Q: What is the target, and where does the binder sit on it?

A: The target is a pentapeptide repeat-containing protein from Geobacter metallireducens, possibly just one domain of it. The site lies in its N-terminal region and consists of a short strand and the loops on either side.

Q: The target sequence is: MGQFSIAVDSEGAYIHHSRFNGANFTGADMKKVNIEKGNFTDANLTNASFTGAKLRYATFKGAVLKGADFSFADLSYTDLSSLDLGGANFRGANLEGTTLTGATFNRADFRGADLTRSRYGVTTVYDSSSSRLVEDFAPVTCAELQDAGATIDSTTKCVKGH

The starting minibinder, 84 residues long, is: MSKDDIKYVYIEAKLKGQENVIELRLYMPKGTTDEDIVKWARNFFKKNFKGALGGGKVEYLKIATSDESEEALKDAEITTYKFN

Here is the predicted structure of the unmutated complex.
């Protein structure tokens, strides 16, 4: 027998694979919403609140995040590559496993955020199976966040040193 | 909820002031009625889009359901609900 179980929201629904492409969320109150695997491609999230939202595996390609509040949200394993995260609030957010390549961070707030296993830097590793040097991702360092103008503190989980 | 208790729900929603439709895919308990689904959808958008253009007011919902599978939604009847 399967052990399949789905957590529903307080009103008895579980939202999945929903499409919000190009939707205007400006000023929207999406606190604690569960929209895992949601498609927010090209959505305008300016000043929207996603505080405490569950957004694992969601897509934000081309989205505008200026002033968006993702504090305490679960954004793990999302692709945030090439996005301007400036001015967005990620306090206490779970950003584990996110792709951050090419993202900008000026004035983004990462205090308390979990950026472990992020994919930000590019490095070269030896792949014994192919006998070739291949590219791999390096997690973002605390110094990289600071140098990019982000806010961090001792509770931010990022690679320390250098 | 267990897999045996799932009603599969598709909603196409047109909101006032929004150019694009929003497509929701939901799992709900099998006992959920069409009236419950409409009520849920209108409340979801009113609550979560109250600050956005149009205030979360729903112009129409197009709803399909299946008690069998997600795939069965493609062939399910669509019921349209329009609101003032």
């Amino acid at each position: 027998m399967g052990q399949f179980s789905i957590a529903v929201d307080s009103e008895g629904a579980y939202i999945h694979h929903s499409r919000f492409n190009g939707a205007n969320f400006t000023g929207a109150d999406m606190k604690k919403v569960n929209i895992e695997k949601g498609n927010f491609t090209d959505a305008n999230l300016t000043n929207a609140s996603f505080t405490g939202a569950k957004l694992r595996y969601a897509t934000f390609k081309g989205a505008v995040l200026k002033g968006a509040d993702f504090s305490f949200a679960d954004l793990s394993y999302t692709d945030l590559s090439s996005l301007d995260l400036g001015g967005a609030n990620f306090r206490g957010a779970n950003l584990e496993g996110t792709t951050l390549t090419g993202a900008t961070f000026n004035r983004a707030d990462f205090r308390g955020a979990d950026l472990t296993r992020s994919r930000y830097g590019v490095t070269t590793v030896y792949d014994s199976s192919s006998s070739r040097l291949v590219e791999d991702f390096a997690p973002v360092t605390c110094a990289e966040l600071q140098d990019a103008g982000a806010t961090i503190d001792s509770t931010t989980k990022c690679v320390k040193g250098h | 909820m267990s897999k045996d208790d799932i009603k599969y729900v598709y909603i196409e929603a047109k909101l006032k002031g929004q150019e694009n439709v929003i497509e929701l895919r939901l799992y709900m308990p099998k006992g959920t009625t069409d009236e419950d689904i409409v009520k849920w959808a209108r409340n979801f958008f009113k609550k979560n889009f109250k600050g956005a253009l149009g205030g979360g007011k729903v112009e129409y919902l197009k709803i399909a359901t299946s008690d069998e599978s997600e795939e069965a939604l493609k062939d399910a009847e669509i019921t349209t609900y329009k609101f003032n």

How do they fit together?

A: All structures and outcomes here come from computation, not from measurement. The binder's second strand forms backbone hydrogen bonds with target Tyr14, His16 and Arg19. Its first helix lies against target residues including Ile15, Phe25 and Met30, and its N-terminus reaches target Phe4, Ile6 and Val8.

Q: What does E23M, in the binder's second strand, do?

A: Predicted affinity is about the same, so the starting design remains the running best. Methionine gives up the salt bridge to target Arg19 but keeps the packing and backbone hydrogen bond, which suggests that the charge pair is dispensable.

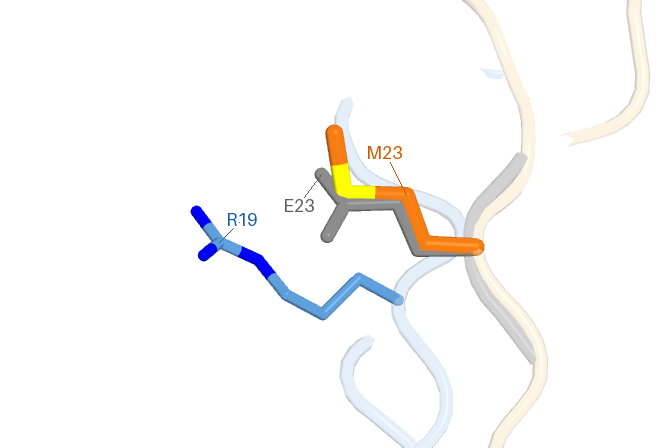
E23M beside target Arg19, with the old side chain gray, the new one orange and the target blue. Only one of the repeated predictions is pictured each time, with dashes for its possible hydrogen bonds; the description keeps to bonds found in a majority of the models.

Q: And Y27F, farther along that strand?

A: The calculation has no real preference, and tyrosine stays. Phenylalanine rests against target Ile6, Tyr14 and His16 and keeps the backbone bond to Tyr14, so the hydroxyl appears to add little.

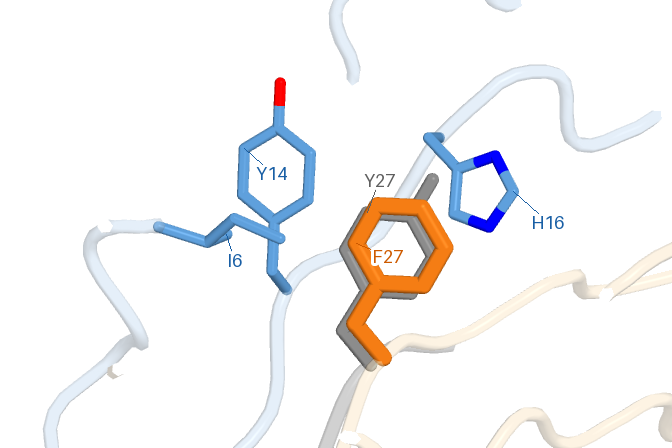
Y27F with target Ile6, Tyr14 and His16.

Q: What about Y27I, which removes the ring?

A: It too is expected to leave affinity much as it is, and is not kept. Isoleucine holds on to target Tyr14 and His16 but loses Ile6, while binder Met1 and Lys3 lose their contacts. A branched hydrophobic side chain seems sufficient here.

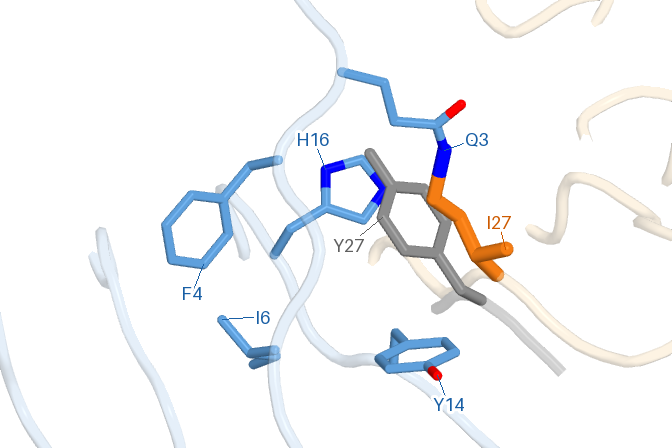
Y27I with target Gln3, Phe4, Ile6, Tyr14 and His16.

Q: How does K50H fare, in the loop after the binder's first helix?

A: It is predicted to bind better and becomes the running best. Both lysine and histidine only graze target Asp29, and binder Asn20 loses its hydrogen bond to the backbone of target Asn21. The contacts do not explain the gain.

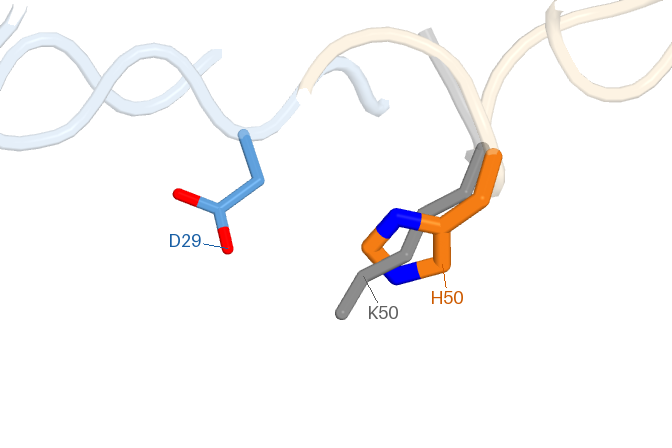
K50H near target Asp29.

Q: What if N48H is added, in the first helix?

A: This is expected to enhance affinity, and it is carried forward with K50H. Like asparagine, histidine pairs its backbone with target Asp29 and lies against Met30. It adds another hydrogen bond to the Asp29 backbone and reaches target Val33, while binder Asn20 regains its bond. The ring may suit this loop because it offers both a polar group and a flat packing surface.

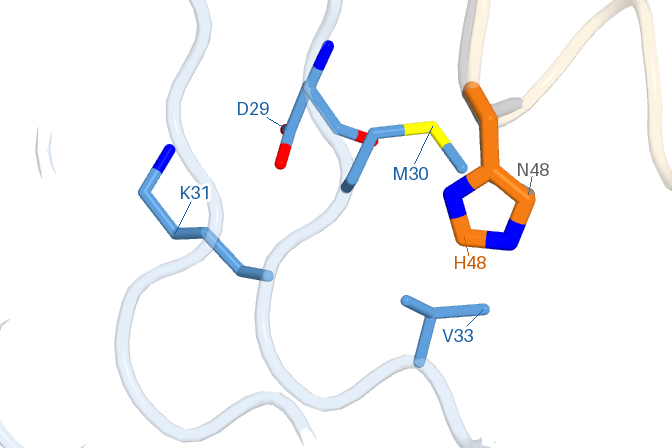
N48H with target Asp29, Met30, Lys31 and Val33.

Q: What comes of Q18N+R25T+L26S, in the second strand and the loop before it?

A: The design is predicted to bind far worse than the running best and is dropped. Binder Asn18 still bonds to target Asn24, but Thr25 loses arginine's packing on target His16 and the bond to Ser18. Binder Ser26 trades leucine's contact with target Ile15 for a hydrogen bond to the Tyr14 backbone, and the whole binder shifts. Smaller strand side chains may leave the target poorly covered, though no single substitution can be blamed.

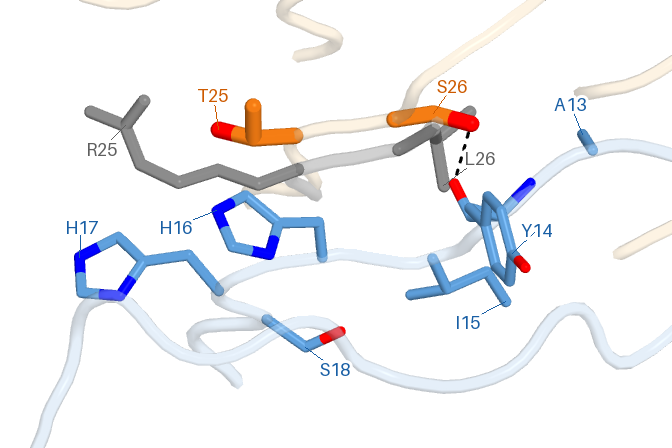
R25T+L26S along target Ala13 through Ser18.

Q: Does reversing a charge near the binder's N-terminus with K3E matter?

A: Hardly, by the calculation, so the running best stands. Either side chain leans on target Phe4, which binder Ile6 now touches too. That contact seems indifferent to the sign of the charge.

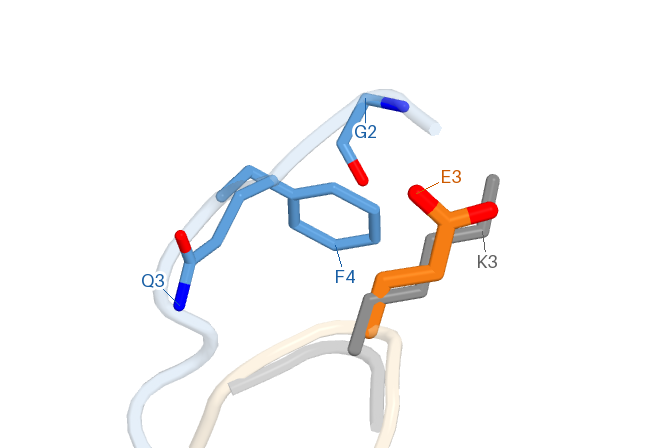
K3E with target Gly2, Gln3 and Phe4.

Q: And M1L, at the tip of the chain?

A: Expected affinity is essentially level, and the substitution is not adopted. Leucine preserves the backbone bond to target Ile6 and the contact with Val8. It also packs against that isoleucine, to no evident benefit.

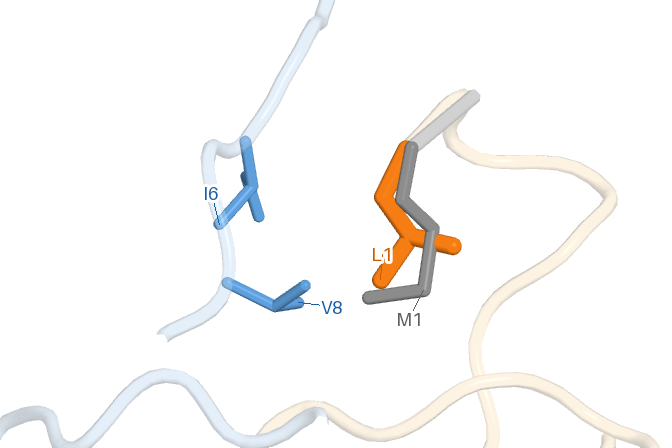
M1L with target Ile6 and Val8.

Q: What happens with L24Y, in the middle of the second strand?

A: It is strongly disfavored by the calculation, so leucine stays. Tyrosine still meets target Phe20 and adds Ser18. Neighboring binder Arg25 loses its bond to target Ser18 and engages His17, and binder Glu70 gains a bond to target His16. The larger, more polar ring may disturb the strand pairing, in which case the new contacts reflect a poorer fit.

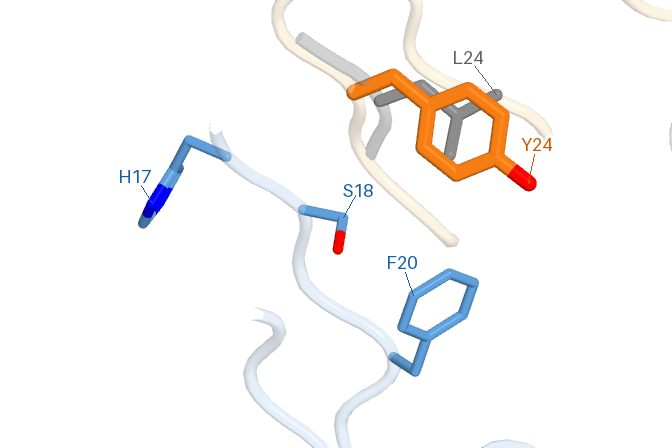
L24Y with target His17, Ser18 and Phe20.

Q: How about F49W, a larger ring in the first helix?

A: Predicted binding is about equal, and phenylalanine is retained. Tryptophan keeps target Phe25 and Met30, reaches Phe20 and bonds to the Asn24 backbone. Meanwhile binder Gln18 and Asn20 lose their hydrogen bonds to the target, so gains and losses may cancel.

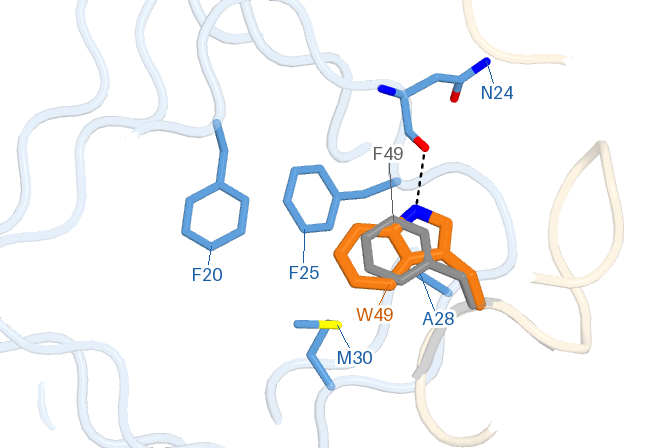
F49W among target Phe20, Asn24, Phe25, Ala28 and Met30.

Q: What does a charged side chain at the N-terminus do, with M1K?

A: It makes little difference to computed affinity and is not kept. Lysine loses methionine's hold on target Ile6 and Val8 and merely brushes Gln3 and Ser5. Binder Leu26 gains a contact with target Ala13, and binder Trp40 a bond to the backbone of target Glu11. Either these compensate or the terminal contacts count for little.

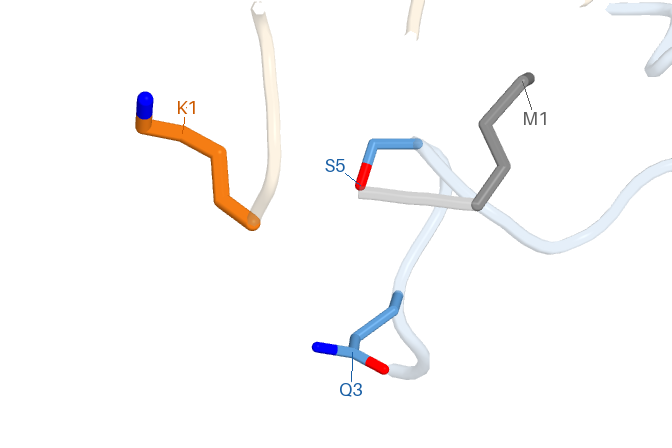
M1K near target Gln3 and Ser5, with the old binder laid onto the new pose.

Q: And S2I+M28N+K47A, spread over the N-terminus, second strand and first helix?

A: This design is expected to reduce affinity sharply and is set aside. Binder positions 2 and 47 scarcely meet the target before or after, whereas Asn28 loses methionine's packing on target Ala13. The binder moves, and its Met1 and Ile6 lose their contacts. Losing a hydrophobic residue at 28 is a plausible cause, but it is not tested alone.

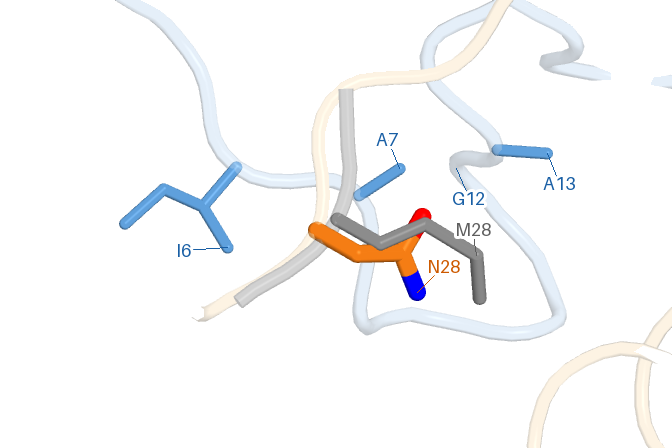
M28N with target Ile6, Ala7, Gly12 and Ala13.

Q: What about a polar residue in the first helix, with F49Q?

A: It is predicted to bind much worse, so phenylalanine stays. Glutamine touches target Phe25 but no longer Met30. Binder His48 loses its backbone pairing with target Asp29, and binder Glu23 its salt bridge. Since tryptophan is tolerated, this nonpolar patch probably needs a large hydrophobic partner.

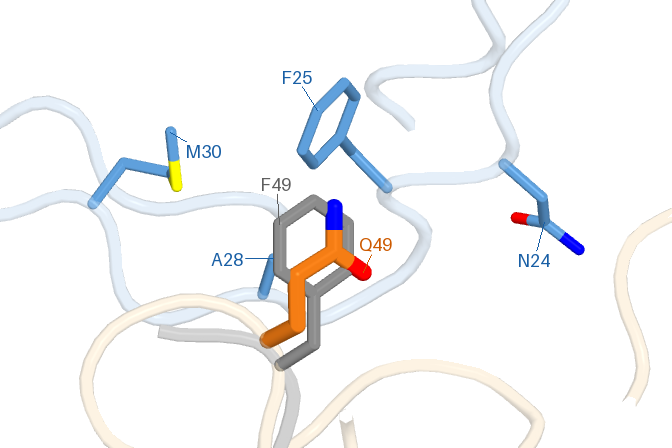
F49Q with target Asn24, Phe25, Ala28 and Met30.

Q: Back in the second strand, how does Y27S do?

A: The calculation disfavors it heavily, and it is discarded. Serine only skims target Tyr14 and His16, without tyrosine's packing or backbone bond. Binder Met1 also lets go, but that happens with Y27I at no clear cost. The likelier problem is too little hydrophobic bulk to seat the strand.

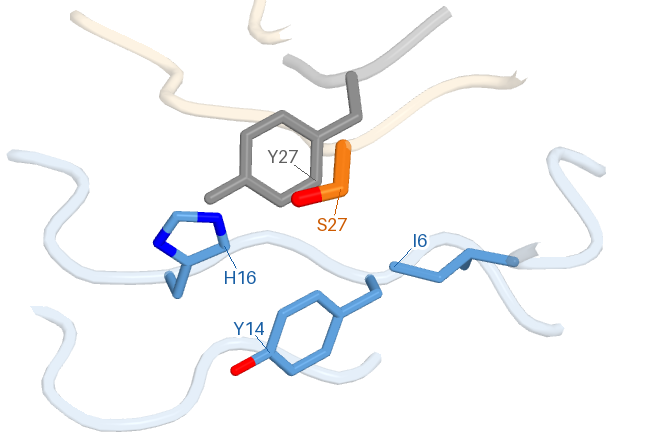
Y27S with target Ile6, Tyr14 and His16.

Q: What is the result of N20K+H48L+E70M, in a loop and the first and second helices?

A: A large drop in affinity is predicted, and the running best is unchanged. Binder Leu48 spreads over target Phe20, Phe25, Met30, Val33 and Ile35 but forfeits histidine's hydrogen bonds to Asp29. Binder Lys20 swaps the bond to target Asn21 for contact with Gly22, and binder Met70 settles against target His16. Binder Leu24 also slips off target Phe20. The added packing apparently cannot replace what is lost, though the substitutions' effects cannot be separated.

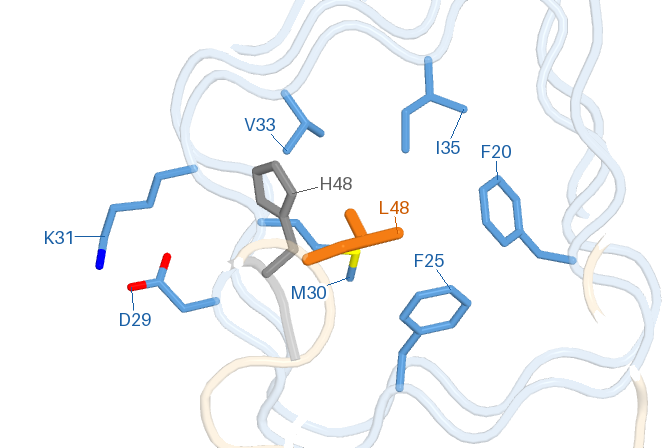
H48L among target Phe20, Phe25, Asp29, Met30, Val33 and Ile35.

Q: And E23Q+F49W+G51H, in the second strand, the first helix and the loop after it?

A: The calculation puts it roughly level with the running best, which stays. Binder Gln23 keeps only the backbone bond to target Arg19. Binder Trp49 retains target Phe25 and Met30, adding Ala28 and a bond to the Asn24 backbone, while His51, like glycine, makes only glancing contact. This agrees with the earlier tolerance at 23 and 49.

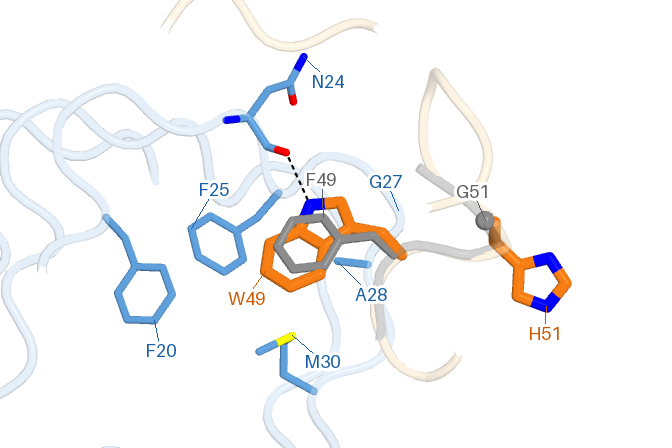
F49W+G51H with target Phe20, Asn24, Phe25, Gly27, Ala28 and Met30.

Q: What does M1L+K3E+A52V do, at the N-terminus and in the loop after the first helix?

A: It is favored by the calculation and becomes the running best. Binder Leu1 and Glu3 touch the same residues as when introduced singly. Where alanine hardly reaches the target, Val52 nestles against target Asn24, Phe25 and Ala28. M1L and K3E are each neutral alone, which points toward valine's added nonpolar bulk, but A52V is not tested alone and a joint effect remains possible.

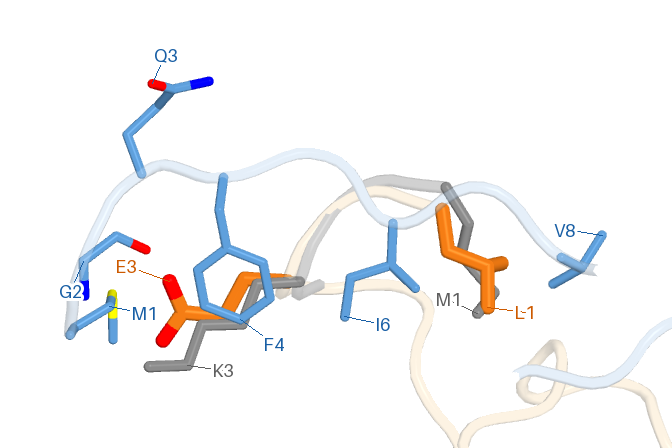
M1L+K3E with target Met1, Gly2, Gln3, Phe4, Ile6 and Val8.

Q: Which design is best overall?

A: It carries M1L+K3E+N48H+K50H+A52V and is predicted to bind far better than the start, with a confidently modelled interface. Its sequence is: LSEDDIKYVYIEAKLKGQENVIELRLYMPKGTTDEDIVKWARNFFKKHFHGVLGGGKVEYLKIATSDESEEALKDAEITTYKFN

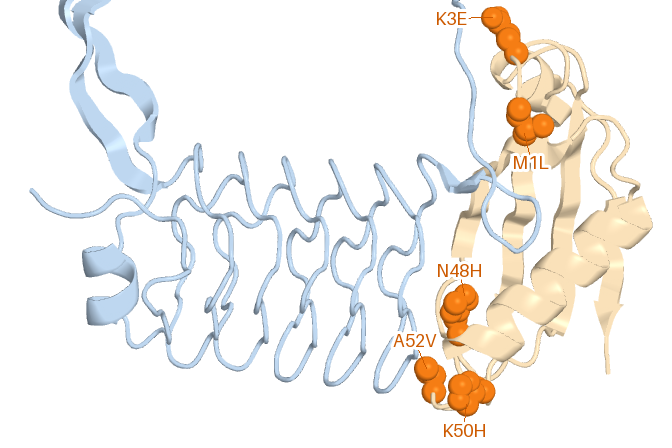
The final complex, with the target pale blue, the binder pale orange and the side chains that differ from the start as orange spheres.

Q: What does this target want from a binder?

A: The predictions favor a binder strand that pairs its backbone with target Tyr14, His16 and Arg19 and covers the nearby surface with hydrophobic side chains. Binder Leu24 meets target Phe20, binder Leu26, Trp40 and Phe44 gather on target Ile15, and binder Met28 covers target Ala13. Position 27 appears to need bulk, whether from tyrosine, phenylalanine or isoleucine.

Against the target loop from Asn24 to Met30, they favor histidine at binder position 48, which both packs and hydrogen bonds, and a large aromatic at 49. Valine at 52 may help, and histidine at 50 is favored for reasons that remain unclear. Binder positions 1, 3 and 23 tolerate changes of charge.

The predictions argue against tyrosine at 24, serine at 27 and glutamine at 49. Less certainly, since the evidence comes from combined substitutions, they also discourage small polar residues at 25, 26 and 28, and trading the hydrogen bonds at 48 for packing alone.